Mutating an antibody Fv against a CENP-V/GFA domain protein

The target is a CENP-V/GFA domain-containing protein from the fungal order Pleosporales, and the sequence used here may be one domain of it. The site consists mostly of strands and loops, and mixes aromatic, aliphatic and charged side chains.

Target sequence: MSSSSTTTTTTPSAAPAPAPTTSETYTGSCHCSRFKYSVTQSPPLTDPSCEVVECNCSICARNGYLLIYVKDSDVVFEAGSEDEFKKYTFAPKHAIAHYFCPTCGTSCFAKSTDPGFYGDVKAVNVRTLAGFDLKAVRVKAVDGRSV

Starting Fv: VH: QVQLQESGPGLVAPSQSLSITCTVSGFSVSVYGINWVRQPPGKGLEWLGMIFLGNFTYYNSALKSRLSISKDNSKSQVFLKMNSLHTDDTARYYCARLAYFAPEYWGQGTTVTVSS VL: DIVLTQSPASLSASVGETVTITCRASGNIMDRVAWYQQKQGKSPQLLVYYADILADGVPSRFSGSGSGTQYSLKINSLQPDDFGSYYCQHISSPSTFGGGTKLEIK

Predicted starting complex, target first:
Amino acid sequence: MSSSSTTTTTTPSAAPAPAPTTSETYTGSCHCSRFKYSVTQSPPLTDPSCEVVECNCSICARNGYLLIYVKDSDVVFEAGSEDEFKKYTFAPKHAIAHYFCPTCGTSCFAKSTDPGFYGDVKAVNVRTLAGFDLKAVRVKAVDGRSV
Amino acid sequence: QVQLQESGPGLVAPSQSLSITCTVSGFSVSVYGINWVRQPPGKGLEWLGMIFLGNFTYYNSALKSRLSISKDNSKSQVFLKMNSLHTDDTARYYCARLAYFAPEYWGQGTTVTVSS
Amino acid sequence: DIVLTQSPASLSASVGETVTITCRASGNIMDRVAWYQQKQGKSPQLLVYYADILADGVPSRFSGSGSGTQYSLKINSLQPDDFGSYYCQHISSPSTFGGGTKLEIK
């Protein structure tokens, strides 16, 4: 697996070149495969520095979410599209949408319904991804109930 | 219990760089964004930038060429760097936790004076 | 970038009065407005978020309202502890603050 890539992550006026990063692309799907996608994640899911979040808020607990946060451009659909998911909106002013397959019910991702509030970011359910050992993933439990 | 505490250099010469550390406890910076805000003496609040989930960073447009925000999740720390300081950068610097829709917990701030 | 114009810049009022502070945005900000109170020498404290939702522990005599480009913070029945500075903020990436309103005892 290559780890030699150099990327730019910030634009400070005198900053040195950014450190090299690695990424990996994972395939994912809902259970019935109506939706298939690939997700590019940096660092890779099994890297010790990768933060996979287990939130205990009521929607995350009910769906069993294990989440990573990626840009829309890092998720490429190979079957179906984002618009074909069933959505459930929640949170104040219905600001967050939970996306699930209308055929099999698989909970795939969540995102903001508000373009000005991180609207280009997906919280992707890692349980829908393949090509890695889930037991090797470092899960960070967080208390979403106190928000 | 949620806490944020800023630590910085106090006094810095013009043209040098400023580094401030925000140390947090009672929550994870993996789930919450951290905002940086400053307040010059006797003046209003000015948003500087934020580091959000997935390490995405956002900056005040007028200042972005001089700013860098980063974090170290294992140390529960977020860092603000500002280059090419001017005396106008004299201010109290705050970090604040973003929850859902607003910064709700603020550190007590650290004063930075930019002077010869 | 959105510019927020707060008015008035300063305001004198007596205990027991009701005051309203306004925040006008240079474009539609879709209710992404927070309001803060800042007392002399202290950190800001969140009062209202998403235009009209009261933060935990904030007395109900505070309320927010508005839509589109115009938003307001109303403080009913002023108490001695309410005097200080008030700021609105557009919660976005990037974000901006209004210029502030200083509320002084008459």
């Amino acid at each position: 697996m290559s780890s030699s890539s150099t990327t730019t992550t910030t634009t400070p006026s005198a900053a040195p070149a950014p450190a090299p990063t690695t990424s990996e692309t994972y395939t994912g799907s809902c259970h019935c495969s109506r939706f298939k996608y690939s997700v590019t994640q940096s660092p890779p899911l099994t890297d010790p520095s990768c933060e996979v979040v287990e939130c205990n808020c009521s929607i995350c607990a009910r769906n069993g979410y294990l989440l990573i946060y990626v840009k829309d451009s890092d998720v490429v659909f190979e079957a179906g599209s984002e618009d074909e998911f069933k959505k459930y909106t929640f949170a104040p002013k219905h600001a967050i949408a939970h996306y699930f397959c209308p055929t099999c019910g698989t909970s795939c991702f969540a995102k903001s319904t508000d373009p000005g509030f991180y609207g280009d970011v997906k919280a992707v359910n890692v349980r829908t991804l393949a090509g890695f050992d889930l037991k090797a993933v470092r899960v960070k439990a967080v208390d979403g109930r106190s928000v | 219990q949620v806490q944020l505490q800023e630590s910085g250099p106090g006094l810095v010469a013009p043209s040098q760089s400023l580094s401030i550390t925000c140390t947090v406890s009672g929550f994870s910076v993996s789930v919450y964004g951290i905002n940086w805000v400053r307040q010059p003496p006797g003046k209003g609040l000015e948003w500087l930038g934020m580091i959000f989930l997935g390490n995405f960073t956002y900056y005040n447009s007028a200042l972005k060429s001089r700013l860098s925000i980063s974090k170290d999740n294992s140390k529960s720390q977020v860092f603000l760097k500002m280059n090419s300081l001017h005396t106008d950068d004299t201010a109290r610097y705050y970090c604040a936790r973003l929850a859902y829709f607003a910064p709700e917990y603020w550190g007590q701030g650290t004063t930075v004076t930019v002077s010869s | 970038d959105i510019v927020l114009t707060q008015s008035p810049a300063s305001l004198s009022a007596s205990v027991g009065e009701t005051v309203t502070i306004t925040c006008r945005a240079s474009g539609n900000i879709m209710d992404r407005v927070a309001w803060y109170q800042q007392k002399q020498g202290k950190s800001p404290q969140l009062l209202v978020y998403y235009a009209d939702i009261l933060a935990d522990g904030v007395p109900s005599r505070f309320s927010g309202s508005g839509s589109g480009t115009q938003y307001s913070l109303k403080i009913n029945s002023l108490q001695p502890d309410d005097f200080g500075s008030y700021y609105c903020q557009h919660i976005s990436s990037p974000s901006t603050f209004g210029g502030g309103t200083k509320l002084e005892i008459k």

All structures and binding outcomes here are computer predictions, not measurements. Numbering is sequential along each chain and follows no antibody scheme. Binder residues are marked VH or VL, and unmarked residues belong to the target. Each step starts from the best design so far and is compared with it.

Step 1 combines VH F52Y and VL I91Y. VH Phe52 rests against the target's Tyr118, and VL Ile91 against its neighbour Phe117. In this variant, predicted recognition of the target is poorer, and the mutations are dropped. Both tyrosines keep those partners, but the Fv shifts: VL Ser93 gains backbone hydrogen bonds while CDR-H3 loses contacts with Tyr118 and Val147. The extra bulk may fit poorly around the target's two rings.

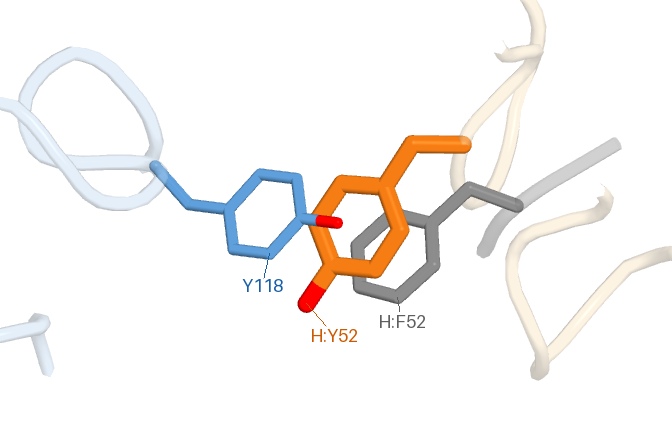
VH F52Y beside Tyr118, with the old side chain in gray, the new one in orange and the target in blue. Dashes in these pictures mark polar contacts in a single prediction; some don't hold up in repeat predictions, and the text doesn't count them.

Step 2 makes VH Y58N and VL Y50R. VH Tyr58 touches Tyr118, while VL Tyr50 lies against Lys93 and Ala95. The takeaway is that predicted binding deteriorates sharply, so neither is kept. The asparagine has no stable contact, the arginine only grazes Lys93, and VL Asp31 loses its salt bridge to that lysine. Lost aromatic packing and a positive charge beside Lys93 could both contribute.

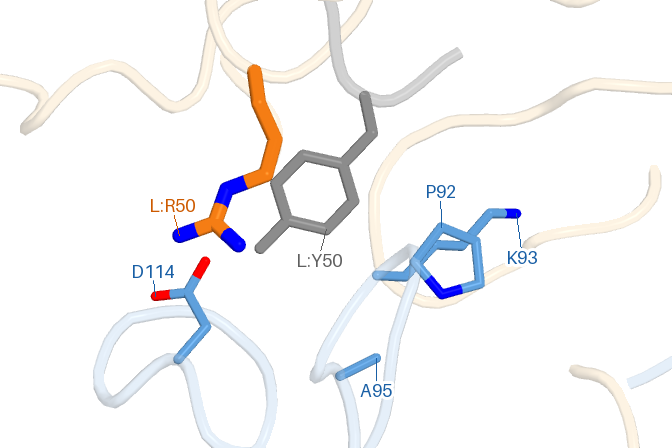
VL Y50R with target Pro92, Lys93, Ala95 and Asp114.

Step 3 introduces VL R32Y and VL S92I. VL Arg32 forms a salt bridge with Asp114 and leans on Phe117, and VL Ser92 hydrogen-bonds to the Gly116 backbone. This variant is predicted to bind less tightly than the best design so far. The tyrosine keeps the packing and hydrogen-bonds to Asp114, while the isoleucine simply rests on Gly116. Losing the charge pair, the serine's hydrogen bond or both is the likely cost.

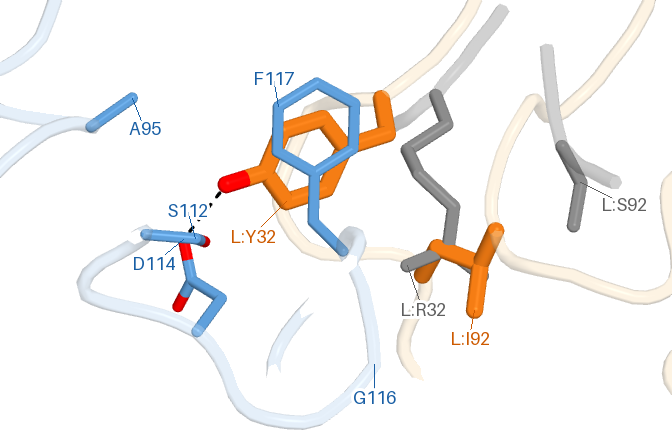
VL R32Y and VL S92I near Asp114, Gly116 and Phe117.

Step 4 pairs VH S30E with VL R32L, replacing a serine that hydrogen-bonds to Glu51 and the arginine that pairs with Asp114. With these mutations, the Fv is expected to bind worse. Both new side chains touch the old partners, but the hydrogen bond and salt bridge are gone. Leucine cannot complement Asp114, and the new glutamate probably repels Glu51.

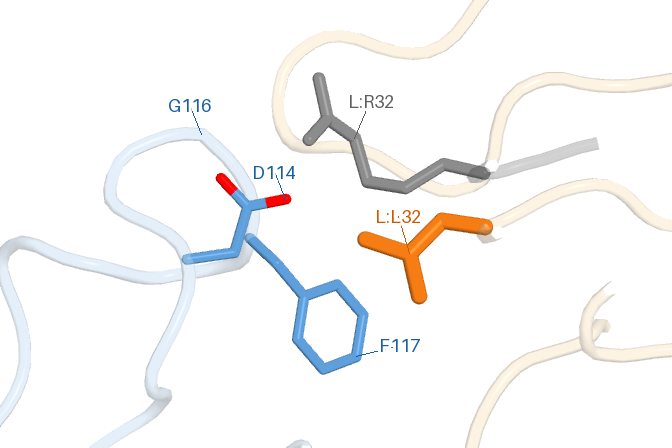
VL R32L with Asp114, Gly116 and Phe117.

Step 5 makes VH G54M and VL D31Q. VH Gly54 lies at the edge of Tyr69, and VL Asp31 forms a salt bridge with Lys93. The modelled complex stays about as strong as before, and the starting design is retained. The methionine only brushes Glu51, and the glutamine scarcely reaches Lys93. New hydrogen bonds from VL Ser93 to the backbone of Gly116 and Tyr118 may offset the lost salt bridge.

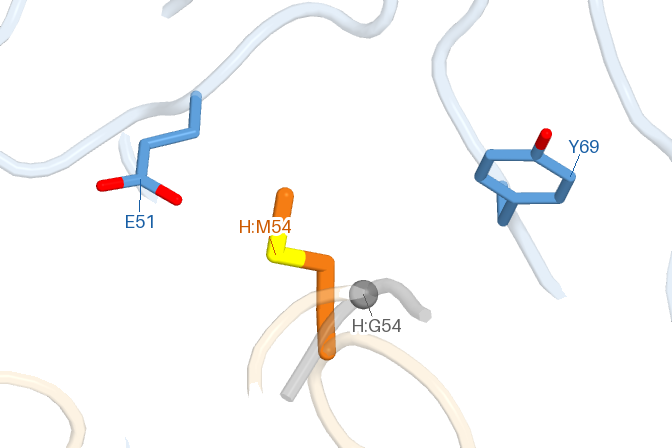
VH G54M near Glu51 and Tyr69.

Step 6 combines VH E104D with VL R32Y. VH Glu104 has no lasting target contact, whereas VL Arg32 engages Asp114 and Phe117. Predicted binding after these mutations is weaker. The aspartate also stays clear of the target, the tyrosine packs without a salt bridge, and VH Tyr58 leaves Tyr118. Together with steps 3 and 4, this suggests that the arginine's charge matters.

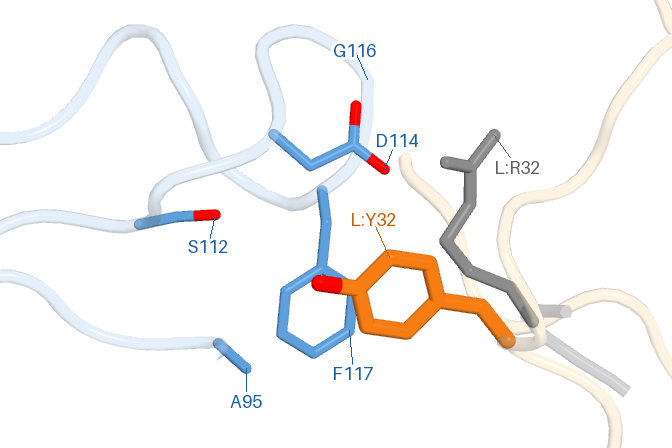
VL R32Y among target residues including Asp114 and Phe117.

Step 7 introduces VH S28F and VH F52Y. VH Ser28 just reaches Lys140, and VH Phe52 contacts Tyr118. Predicted recognition is essentially unchanged, so the starting design stays. The new phenylalanine lies against Lys140 and Val142, and the tyrosine keeps Tyr118. Either VH F52Y is tolerated, which would implicate VL I91Y in step 1, or the added packing masks its cost.

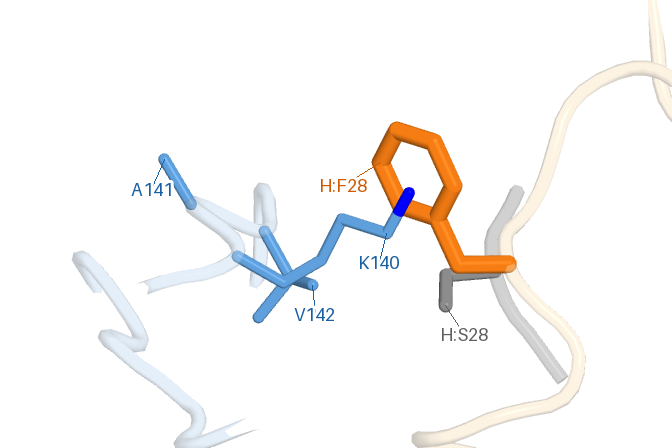
VH S28F beside Lys140, Ala141 and Val142.

Step 8 changes CDR-H3 with VH A99R and VH Y100N. VH Ala99 grazes the target's terminal Val147, and VH Tyr100 sits against it. Here predicted binding improves, and both mutations are carried forward. The new residues make only light contact, arginine with Arg145 and asparagine with Val147. However, the Fv shifts, bringing VH Phe56 and VH Tyr58 onto Asp120, the latter with a hydrogen bond, while VH Ser30 loses its bond to Glu51. The local contacts do not explain the gain, which may come from this repositioning.

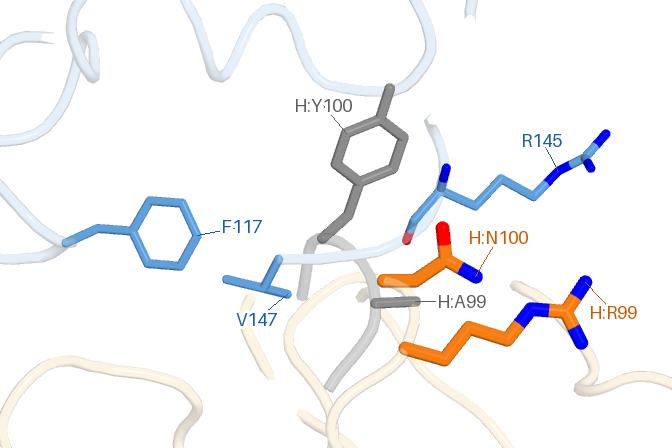
VH A99R and VH Y100N with Phe117, Arg145 and Val147.

Step 9 makes VH G54S and VL I53V. The backbone of VH Gly54 now hydrogen-bonds to Glu51, and VL Ile53 lightly touches Pro92. The variant is predicted to bind less tightly than the best design so far and is set aside. Neither new residue holds a contact, and although VH Ser30 regains Glu51, the framework residue VH Lys71 loses its salt bridge there. Glycine may permit a close approach in this arrangement; its hydrogen bond was absent when methionine was tolerated in step 5.

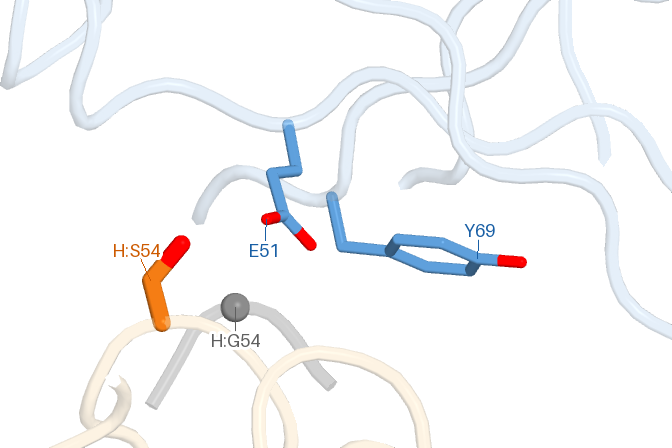
VH G54S near Glu51 and Tyr69.

Step 10 pairs VH G33Y with VL Y50R. VH Gly33 has no regular partner, and VL Tyr50 lies along Lys93. If these mutations are made, the Fv is expected to bind far worse. The new tyrosine reaches Tyr118, and the arginine keeps Lys93 and adds a backbone hydrogen bond, but packing against Asp120 is lost. The added contacts may be outweighed by bringing two positive side chains together.

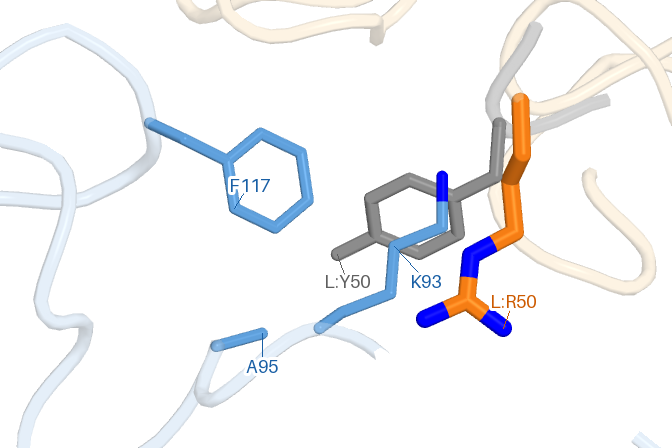
VL Y50R with Lys93, Ala95 and Phe117.

Step 11 introduces VH F101L and VL R32H. VH Phe101 contacts Phe117 and Tyr118, and VL Arg32 still pairs with Asp114. Owing to these mutations, the modelled complex weakens. Both replacements keep their neighbours, but the salt bridge disappears, as does packing against Asp120. Histidine is mostly uncharged at neutral pH, so it probably shares the shortcoming of tyrosine and leucine here, though VH F101L may contribute too.

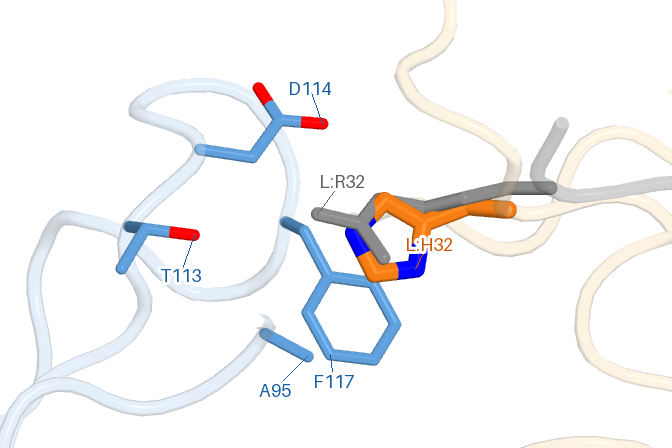
VL R32H with Ala95, Thr113, Asp114 and Phe117.

Step 12 combines VH L53F and VL Y50R, at residues that touch Tyr69 and Lys93 respectively. Computed binding is much weaker, and the step 8 design stands. The phenylalanine keeps Tyr69, and the arginine meets Lys93 as in step 10. Three large losses with different companion mutations point to VL Y50R, plausibly through charge repulsion, although it is not tested alone.

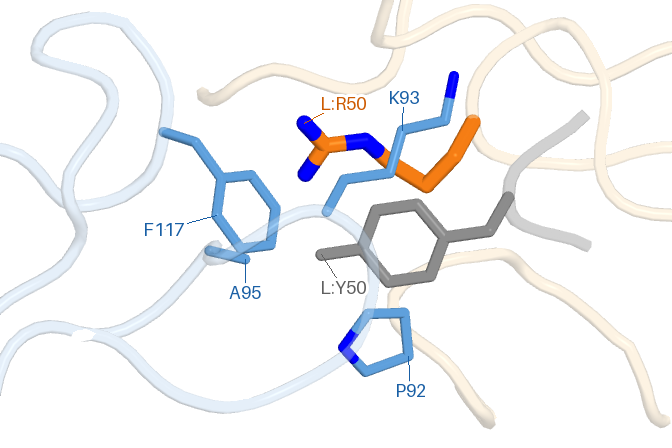
VL Y50R with Pro92, Lys93, Ala95 and Phe117.

Step 13 makes VH S28D and VH L53I. VH Ser28 skims Lys140, and VH Leu53 rests on Tyr69. In this variant, predicted recognition is better, and both mutations are kept. The isoleucine retains Tyr69 and the aspartate still only skims Lys140, but VH Ser30 gains a hydrogen bond to that lysine. A negative charge may help draw Lys140 toward CDR-H1, or the branched isoleucine may fit better.

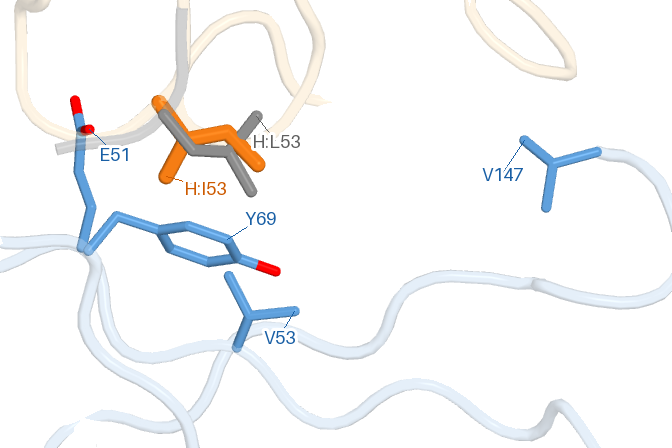
VH L53I with target Glu51, Val53, Tyr69 and Val147.

Step 14 introduces VL M30K and VL S93T. VL Met30 hardly reaches Asp114, while VL Ser93 touches Tyr118 and hydrogen-bonds to the backbone of Gly116 and Tyr118. The takeaway is that predicted binding improves, and the pair is carried forward. The lysine gives Asp114 a second salt bridge, and the threonine keeps the serine's contacts while adding a hydrogen bond to Gly116. Either gain could account for the result.

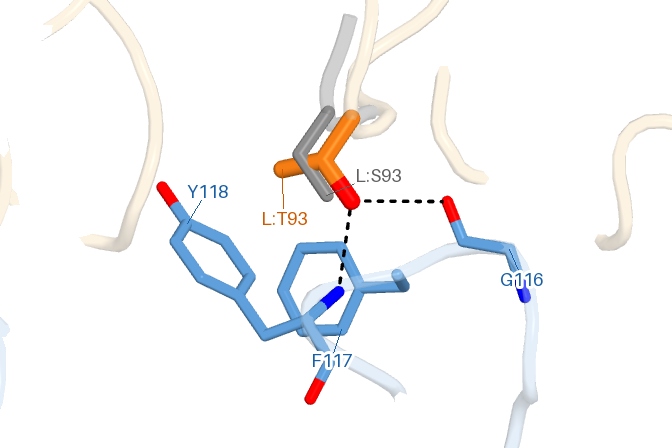
VL S93T beside Gly116, Phe117 and Tyr118.

Step 15 pairs VH F56Y with VL T93I. VH Phe56 contacts the target's Tyr69, Val70, Lys71, Asp120 and Val121, and VL Thr93 bonds to the backbone of Gly116 and Tyr118. This variant is predicted to bind far less tightly and is discarded. The tyrosine gains a hydrogen bond to the Tyr69 backbone but leaves Asp120 and Val121, and VH Tyr58 also loses Asp120. Isoleucine has no hydroxyl, so only its main-chain hydrogen bond survives. Both disruptions probably matter.

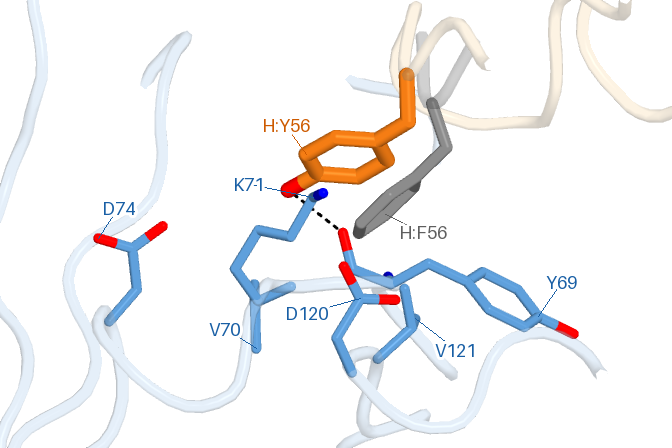
VH F56Y with target Tyr69, Val70, Lys71, Asp120 and Val121.

The best design overall comes from step 14 and is predicted to bind far better than the start, with a confidently modelled interface. It carries VH S28D, L53I, A99R and Y100N, and VL M30K and S93T.

Final Fv: VH: QVQLQESGPGLVAPSQSLSITCTVSGFDVSVYGINWVRQPPGKGLEWLGMIFIGNFTYYNSALKSRLSISKDNSKSQVFLKMNSLHTDDTARYYCARLRNFAPEYWGQGTTVTVSS VL: DIVLTQSPASLSASVGETVTITCRASGNIKDRVAWYQQKQGKSPQLLVYYADILADGVPSRFSGSGSGTQYSLKINSLQPDDFGSYYCQHISTPSTFGGGTKLEIK

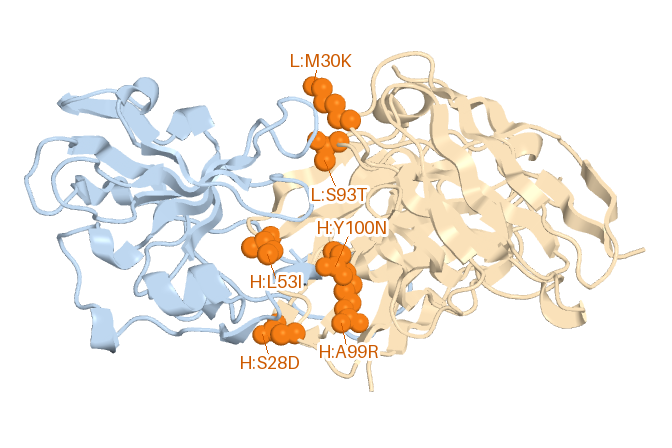
The final complex, with the target in pale blue, the binder in pale orange and the mutated side chains as orange spheres.

The predictions favor a binder that covers Phe117 and Tyr118 with hydrophobic side chains, here VH Met50, VH Phe52, VH Phe101 and VL Ile91. Alongside them, VH Ile53 and VH Phe56 cover Tyr69, and VH Tyr58 hydrogen-bonds to Asp120. They also favor a small hydroxyl side chain at VL 93 to bond to the target's backbone, and glycine at VH 54 beside Glu51. VH Arg99 and VH Asn100 are favored as a pair for unclear reasons, since the arginine sits near the like-charged Arg145.

Around this core, the favored charges are complementary. VL Lys30 and VL Arg32 meet Asp114, VL Asp31 and VL Asp52 meet Lys93 alongside VL Tyr50, and VH Lys71 meets Glu51. In the final model VH Asp28 also forms a salt bridge with Lys140. Because mutations come in pairs, individual effects remain inferences, but the predictions argue against arginine at VL 50, against removing the positive charge at VL 32, and against trading away the contacts with Asp120 and the Gly116 to Tyr118 backbone.